Designing an antibody Fv against a CHAD domain protein

The target is a CHAD domain-containing protein from Sandarakinorhabdus limnophila, possibly just one domain of it. Its site is mostly helical and mixes charged and nonpolar side chains.

Target sequence: MLLDLSEWVVLHPPLPTDNARDYAARQLDRCRRKVKNAGQALVDGNDAARHRLRKRVKRLRHAVELFGSLFPASGRRARFMAALLPLQDALGALNDLVVAQSLLARIGSSRVRGAAALIGQTQRPALLATAVKAHEQVMTAPQFWR

Starting Fv: VH: DVQLQESGPSLVKPSQTLSLTCSVTGDSVSRNFWSWIRKFPGNRLEYMGYVDYKGIPSYNPSLKSRISITRDTSKNQYYLDLNSVTTEDTATYYCANFAMEYWGQGTLVTVSA VL: DIVLTQSPATLSVTPGNSVSLSCRASQSIDGDLHWYQQKSHESPRLLIKYASTLESGIPSRFRGRGRGTRFRLSINSVETEDFGMYFCQQGDTLPLTFGGGTKLEIK

Folding the sequences together gives this model.
Amino acid sequence: MLLDLSEWVVLHPPLPTDNARDYAARQLDRCRRKVKNAGQALVDGNDAARHRLRKRVKRLRHAVELFGSLFPASGRRARFMAALLPLQDALGALNDLVVAQSLLARIGSSRVRGAAALIGQTQRPALLATAVKAHEQVMTAPQFWR
Amino acid sequence: DVQLQESGPSLVKPSQTLSLTCSVTGDSVSRNFWSWIRKFPGNRLEYMGYVDYKGIPSYNPSLKSRISITRDTSKNQYYLDLNSVTTEDTATYYCANFAMEYWGQGTLVTVSA
Amino acid sequence: DIVLTQSPATLSVTPGNSVSLSCRASQSIDGDLHWYQQKSHESPRLLIKYASTLESGIPSRFRGRGRGTRFRLSINSVETEDFGMYFCQQGDTLPLTFGGGTKLEIK
Repeated sequence: MLLDLSEWVVLHPPLPTDNARDYAARQLDRCRRKVKNAGQALVDGNDAARHRLRKRVKRLRHAVELFGSLFPASGRRARFMAALLPLQDALGALNDLVVAQSLLARIGSSRVRGAAALIGQTQRPALLATAVKAHEQVMTAPQFWR
Repeated sequence: DVQLQESGPSLVKPSQTLSLTCSVTGDSVSRNFWSWIRKFPGNRLEYMGYVDYKGIPSYNPSLKSRISITRDTSKNQYYLDLNSVTTEDTATYYCANFAMEYWGQGTLVTVSA
Repeated sequence: DIVLTQSPATLSVTPGNSVSLSCRASQSIDGDLHWYQQKSHESPRLLIKYASTLESGIPSRFRGRGRGTRFRLSINSVETEDFGMYFCQQGDTLPLTFGGGTKLEIK
């Protein structure tokens, strides 16, 4: 569930001294910090922890879409978004794998459930490795709002 | 691993359109930013532009009236069209991801009568 | 456009010696400066990103530093495989721009 700008401002009120850039920079900082802190889910987290990371990545992307045009470093902004997309895609693929296995477990035969589990065992390590690399790329990308 | 490969004609006549294709494997064209760069004789590099994950291009202003960067997500390819070429457009053309971590091999395009 | 000026244009070095290449930006680009190597008949190869971060697979004899408008690439104990062209590139502001290059050649 992505918020529009007015809903965002209600949930995260500006300080009395904020101009638009100051407010936007704090929102981007907060969202990035949440993605940074949730990165441990890729090392030792369960599916619920990785789902929370996925939500935080989506919120960071949305914050860039809402606030990004306030900042003049246009090359850095483009690079930051280009780093986010592989991370979002890798986390999306991990989530799709979990959803597919859960669905097949409820409605499939024991043979179908066994095949789904084997496919998950072969795909999950590569998707996690991709996500770890992508998370590192986001954390090293220059913050266009600073 | 991401791989990029340029293809297209090696010779184009002045006033024609230079058209190149970049084929991408190991990543989806629809999910990232993709670039064109060229290198002139004398080792001068020029960033030409990119197409973003929504399919919206951004062009070097020096080329704005002549350049088009488009994509075909079903083929996992993106394209360069450069209109009204002159001999000064003779260069090696490269495709690359936006971060320029992965480059194609490059294709030399000569503009000559 | 942000102009990147590289110097020297050509640098002759005996293998085993160390060198330093310079890149100057026409305005501040913070740390958004990247270094590429290009050998004859090859595509450019990313060496250093964000002024100082060594790309995976690049030998540790390569080292980058700088911020703002002044940047340097150092190569400790140059090896024969290091000869070729070196380009800096800024990623701060569109259009992205490259320096004119430094040719590293055997003395």

Numbering is sequential along each chain. Binder residues are marked VH or VL, and unmarked residues are the target's. The site centers on S74 to D89, with R61, E65 and the stretch from K133 to P142 alongside. Nothing here has been made or assayed: structures and outcomes alike are computed. Each trial mutates the template, meaning the best design so far.

1. What do VH F33->D, VL Y50->W and VL L96->K do together? Prediction: affinity falls sharply. In the template, VH F33 covers A78, M81, A82 and L85, VL Y50 hydrogen-bonds to R79, and VL L96 grazes G75. The variant cannot be placed reliably. Aspartate against a nonpolar patch is a plausible cause, though not an isolated one.

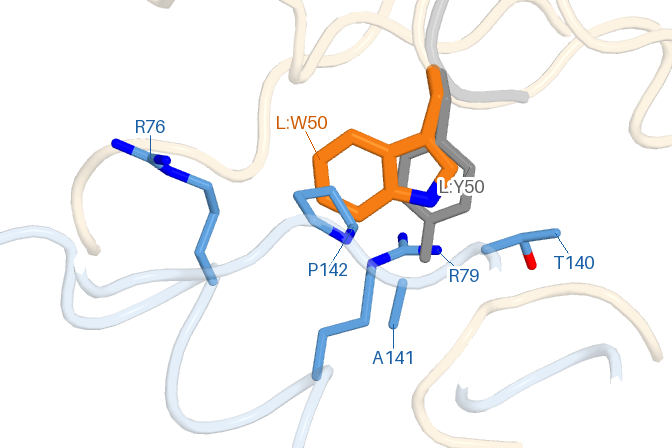
VL Y50->W near R79 and P142, overlaid on the template's pose, with the old side chain gray, the new one orange and target residues blue. These views use one predicted model apiece and draw its polar contacts as dashes; only those that persist from model to model count as bonds in the text.

2. How about VH N32->V, VL H34->Y and VL T93->E? Prediction: the Fv is less likely to bind, by the model. VH N32 only brushes A82, L85 and P86, and VL T93 skims S74 and G75, but VL H34 rests against R79. Tyrosine might crowd that arginine, though the variant's position is too uncertain to tell.

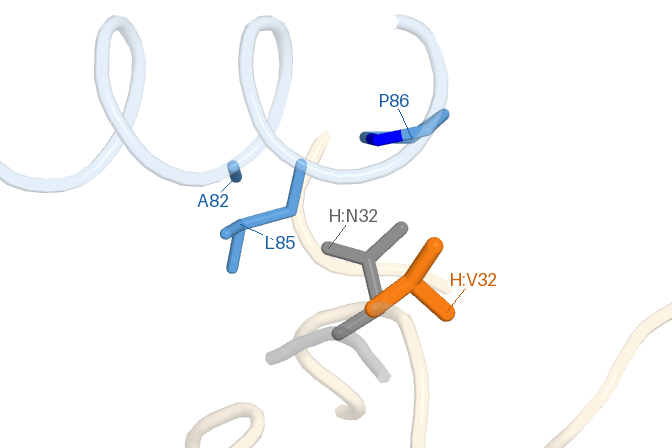
VH N32->V beside A82, L85 and P86.

3. What follows from VH F98->V with VL Y50->F? Prediction: a large drop in affinity. Valine probably cannot span A78, R79 and A82 as the VH F98 ring does, and phenylalanine lacks the hydroxyl that VL Y50 offers R79. No dependable pose emerges to separate these effects.

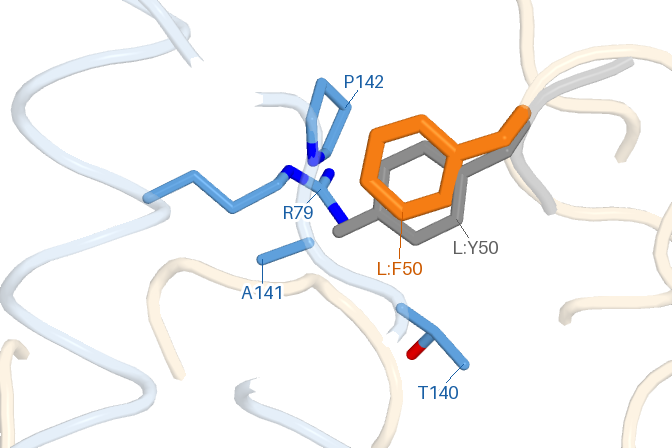
VL Y50->F near R79 and P142, overlaid on the template's pose.

4. What does VH A99->N do alone? Prediction: affinity rises. Alanine hardly reaches R79, whereas asparagine hydrogen-bonds to it. An amide oxygen suits arginine's donor groups, which probably explains the gain. This variant becomes the template.

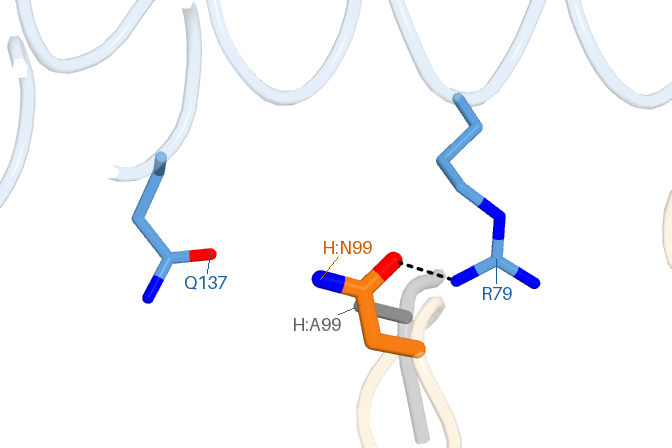
VH A99->N with R79 and Q137.

5. And VH N99->K with VL D32->G? Prediction: the pair is expected to reduce affinity. Lysine lies against R79 without the hydrogen bond, bringing like charges together, while glycine gives up the aspartate's contact with R76. Either could contribute.

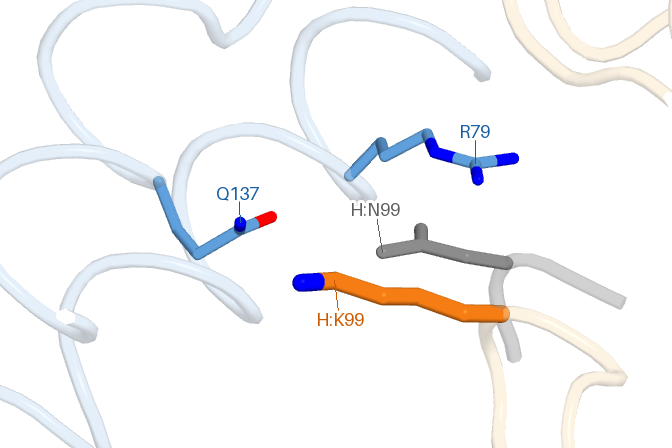
VH N99->K with R79 and Q137.

6. What happens with VL L94->S? Prediction: the Fv is far less likely to bind, by the model. Leucine nestles against S74 and G75 and makes a backbone hydrogen bond to S74. With serine, the model finds no trustworthy placement. Since serine has the same backbone, the fit of leucine's side chain seems to matter.

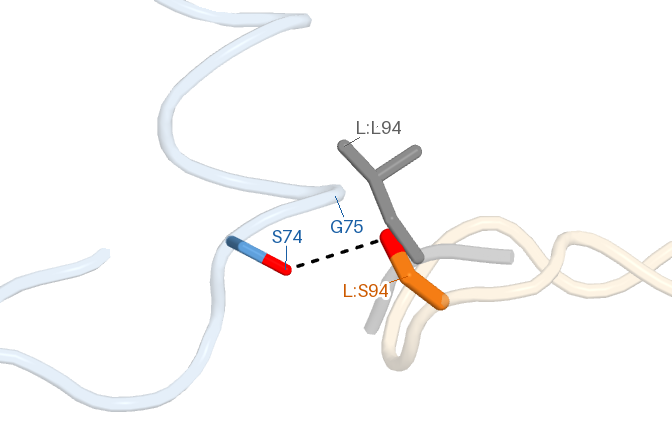
VL L94->S beside S74 and G75.

7. What about VL D32->G, VL G91->A and VL L94->E? Prediction: affinity falls steeply, and the pose is unresolved. The template holds R76 with VL D32 and a backbone-to-backbone hydrogen bond from VL G91. Replacing the leucine at S74 and G75 with a charge may be enough to explain the loss.

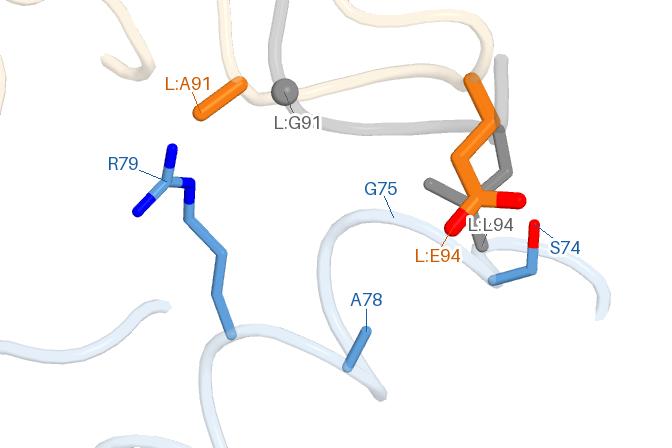
VL L94->E and VL G91->A with S74, G75 and R79.

8. How do VH Y50->Q, VH F98->H and VL L94->P fare? Prediction: they are expected to reduce affinity greatly. VH Y50 only grazes A78, while VH F98 leans on A78 and R79. Histidine is more polar than phenylalanine, and proline lacks a backbone NH, which could disrupt the bond to S74. With no credible pose, both explanations remain guesses.

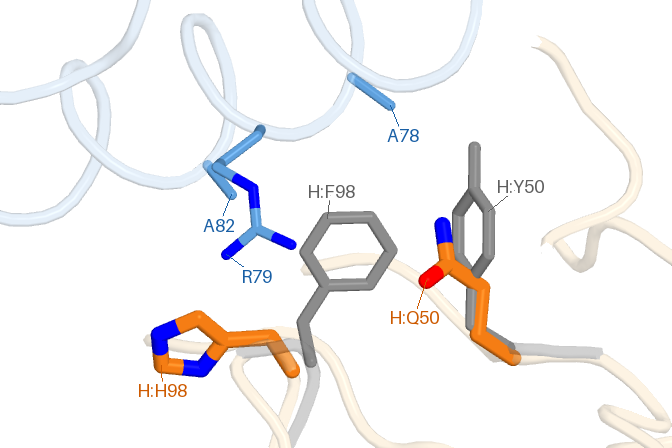
VH F98->H and VH Y50->Q near A78, R79 and A82, overlaid on the template's pose.

9. What comes of VH R31->Y, VL D30->Q and VL G91->K? Prediction: affinity holds about level. Tyrosine loses the salt bridge to D89 and just reaches P86. Glutamine trades a salt bridge to R76 for hydrogen bonds to R76 and the R146 backbone. Lysine keeps the backbone bond to R76 and adds packing and a backbone hydrogen bond at R79, but R79 loses its bond to VH N99 and its packing with VL Y50. Gains and losses may cancel, and the template stays.

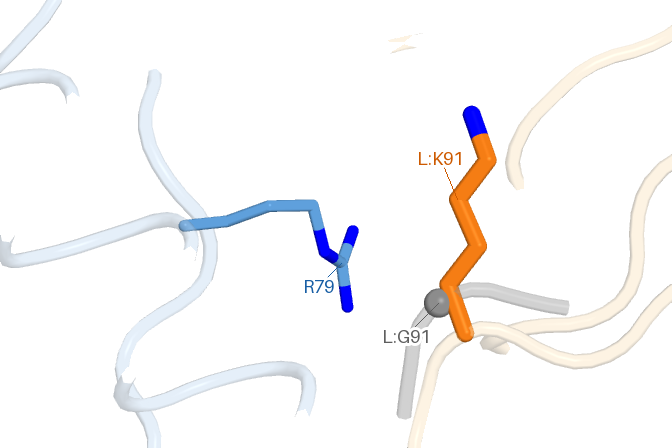
VL G91->K beside R79.

10. What is the effect of VH R31->D with VH Y50->A? Prediction: a steep fall in affinity, with no settled pose. Aspartate would face D89 with a like charge where arginine forms a salt bridge. Alanine removes a ring that scarcely meets A78 but might support neighboring loops.

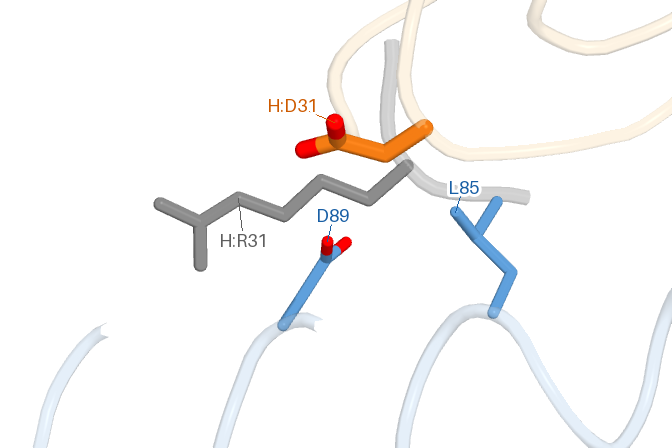
VH R31->D near L85 and D89.

11. How does the Fv respond to VH Y53->H and VL L94->Y? Prediction: it is less likely to bind, by the model. Histidine still meets L85, and tyrosine keeps leucine's contacts with S74 and G75, so the local contacts explain little. Elsewhere, VH N99 loses its hydrogen bond to R79, perhaps through a small shift.

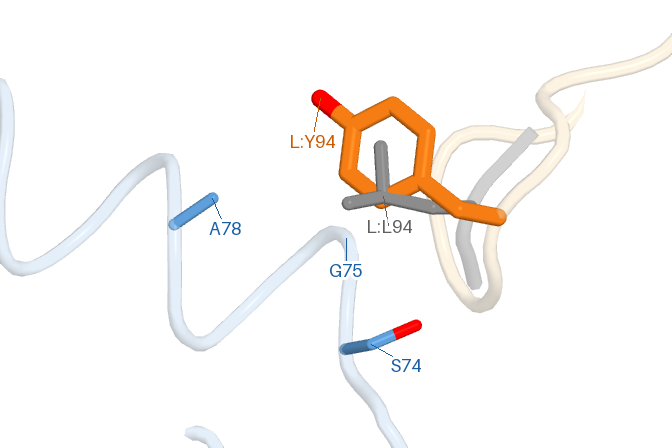
VL L94->Y with S74, G75 and A78.

12. What about VH R31->K, VL G31->T and VL D32->S? Prediction: together they are expected to enhance affinity. Lysine touches D89 without arginine's salt bridge, threonine makes no lasting contact, and serine lies against R76 as aspartate does. VL H34 gains a hydrogen bond to R79, which may account for the improvement, though no single mutation can be credited. All three enter the template.

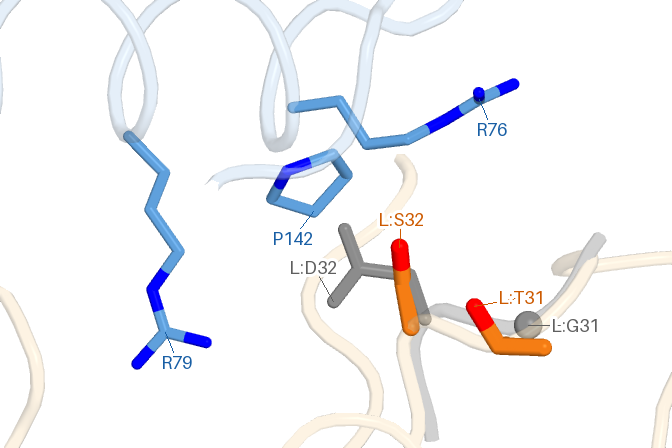
VL D32->S and VL G31->T with R76, R79 and P142.

13. Where do VH F98->Y, VL Y50->R and VL L94->M lead? Prediction: affinity drops sharply, and the Fv has no clear placement. Arginine replaces a ring lying on R79, T140 and P142, and could repel R79. The others add a hydroxyl near A78 and R79 and reshape the side chain at S74 and G75, so the cause is uncertain.

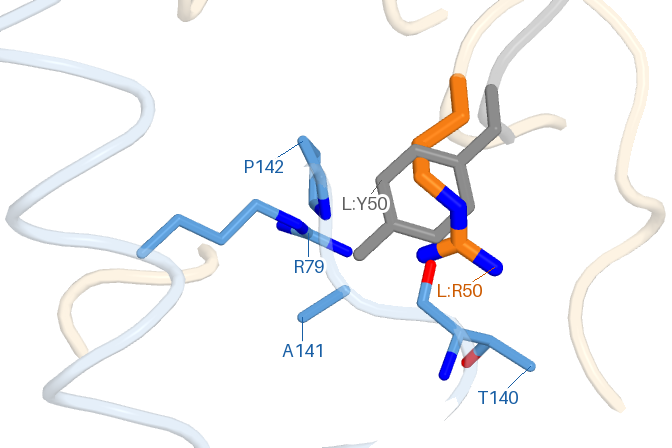
VL Y50->R with R79, T140, A141 and P142.

14. What do VH F33->R and VL G91->E bring? Prediction: binding is much less likely, by the model. Arginine puts a charge where phenylalanine covers A78, M81 and A82, and glutamate adds another where glycine bonds to the R76 backbone. The pose is unreliable, but since VL position 91 accepts lysine in trial 9, suspicion leans toward the lost ring.

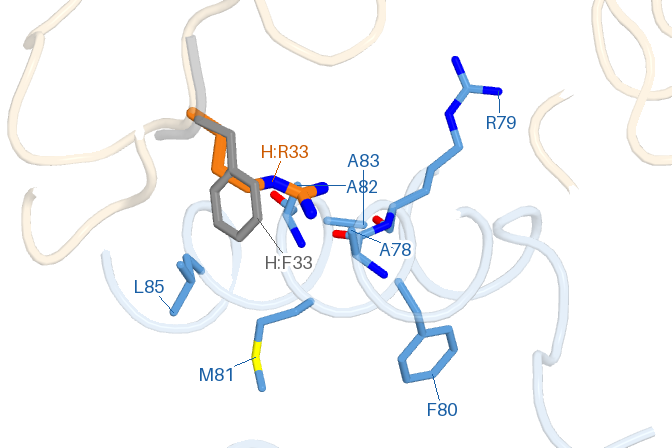
VH F33->R near A78, M81, A82 and L85, overlaid on the template's pose.

15. And VH S58->D with VL T53->I? Prediction: affinity rises. VH position 58 has no steady contact before or after, and isoleucine comes just within reach of T140, which threonine does not. These contacts hardly explain the gain. Both mutations join the template.

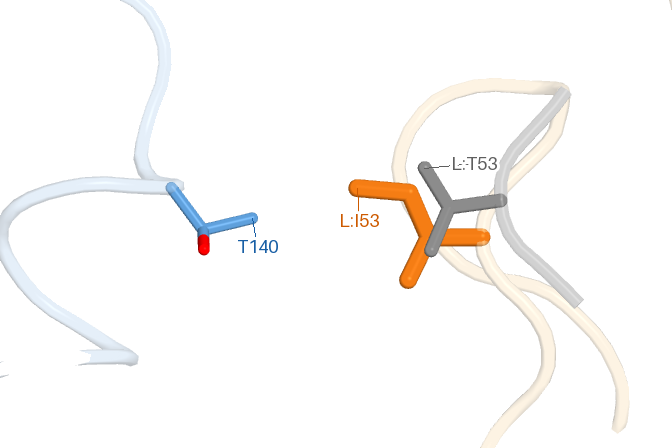
VL T53->I beside T140.

16. What does VL L94->Y do by itself? Prediction: it is expected to reduce affinity substantially. Tyrosine keeps the backbone bond to S74 and the contact with G75 but no longer nestles against S74, and VL Y50 loses its hydrogen bond to R79. The larger ring may nudge the whole Fv out of position.

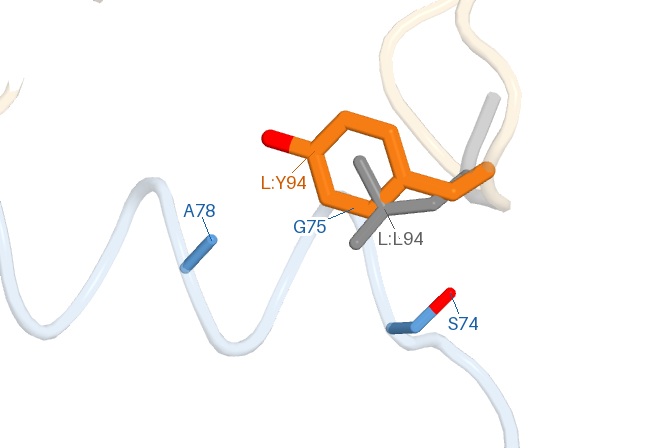
VL L94->Y with S74, G75 and A78.

17. What happens with VL Y50->H? Prediction: affinity is essentially unchanged. Histidine loses the hydrogen bond to R79 and the contact with A141, yet still lies against R79, T140 and P142. Ring packing may matter more here than that bond. The template keeps tyrosine.

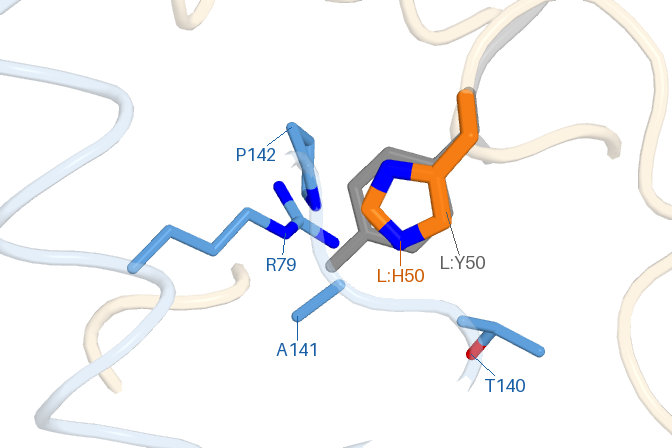
VL Y50->H with R79, T140, A141 and P142.

The best design is the template from trial 15, carrying VH R31->K, VH S58->D, VH A99->N, VL G31->T, VL D32->S and VL T53->I. Its predicted affinity is far above the start's, and its interface is modelled with confidence.

Final Fv: VH: DVQLQESGPSLVKPSQTLSLTCSVTGDSVSKNFWSWIRKFPGNRLEYMGYVDYKGIPDYNPSLKSRISITRDTSKNQYYLDLNSVTTEDTATYYCANFNMEYWGQGTLVTVSA VL: DIVLTQSPATLSVTPGNSVSLSCRASQSIDTSLHWYQQKSHESPRLLIKYASILESGIPSRFRGRGRGTRFRLSINSVETEDFGMYFCQQGDTLPLTFGGGTKLEIK

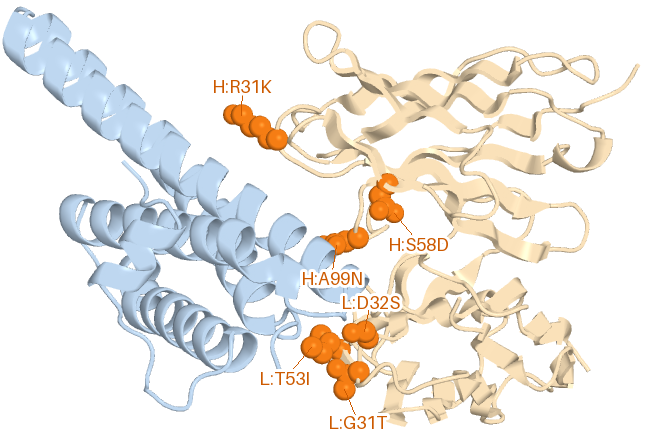
The final complex, with the target pale blue, the binder pale orange and the side chains that differ from the start as orange spheres.

What does this target want? The predictions favor aromatic cover for the nonpolar face of A78, M81, A82 and L85, supplied by VH F33, VH F98 and VH Y53, the last also hydrogen-bonding to E65. These rings are only mutated in combinations, so their separate importance is inferred.

At R79, the predictions favor rings and neutral polar partners: VL H34, tyrosine or histidine at VL 50, and VH N99, which touches R79 in the final model without its earlier hydrogen bond. From S74 to R76, they favor backbone pairing with VL G91, VL D92 and VL L94, and leucine outperforms both serine and tyrosine at VL 94. Complementary charges complete the interface, with VL D92 bridging to R76 and, in the final model, VH K31 to D89.

The predictions argue against replacing VL L94 and, more tentatively, against charges on the nonpolar face, an acid opposite D89, and positive side chains at VH 99 or VL 50.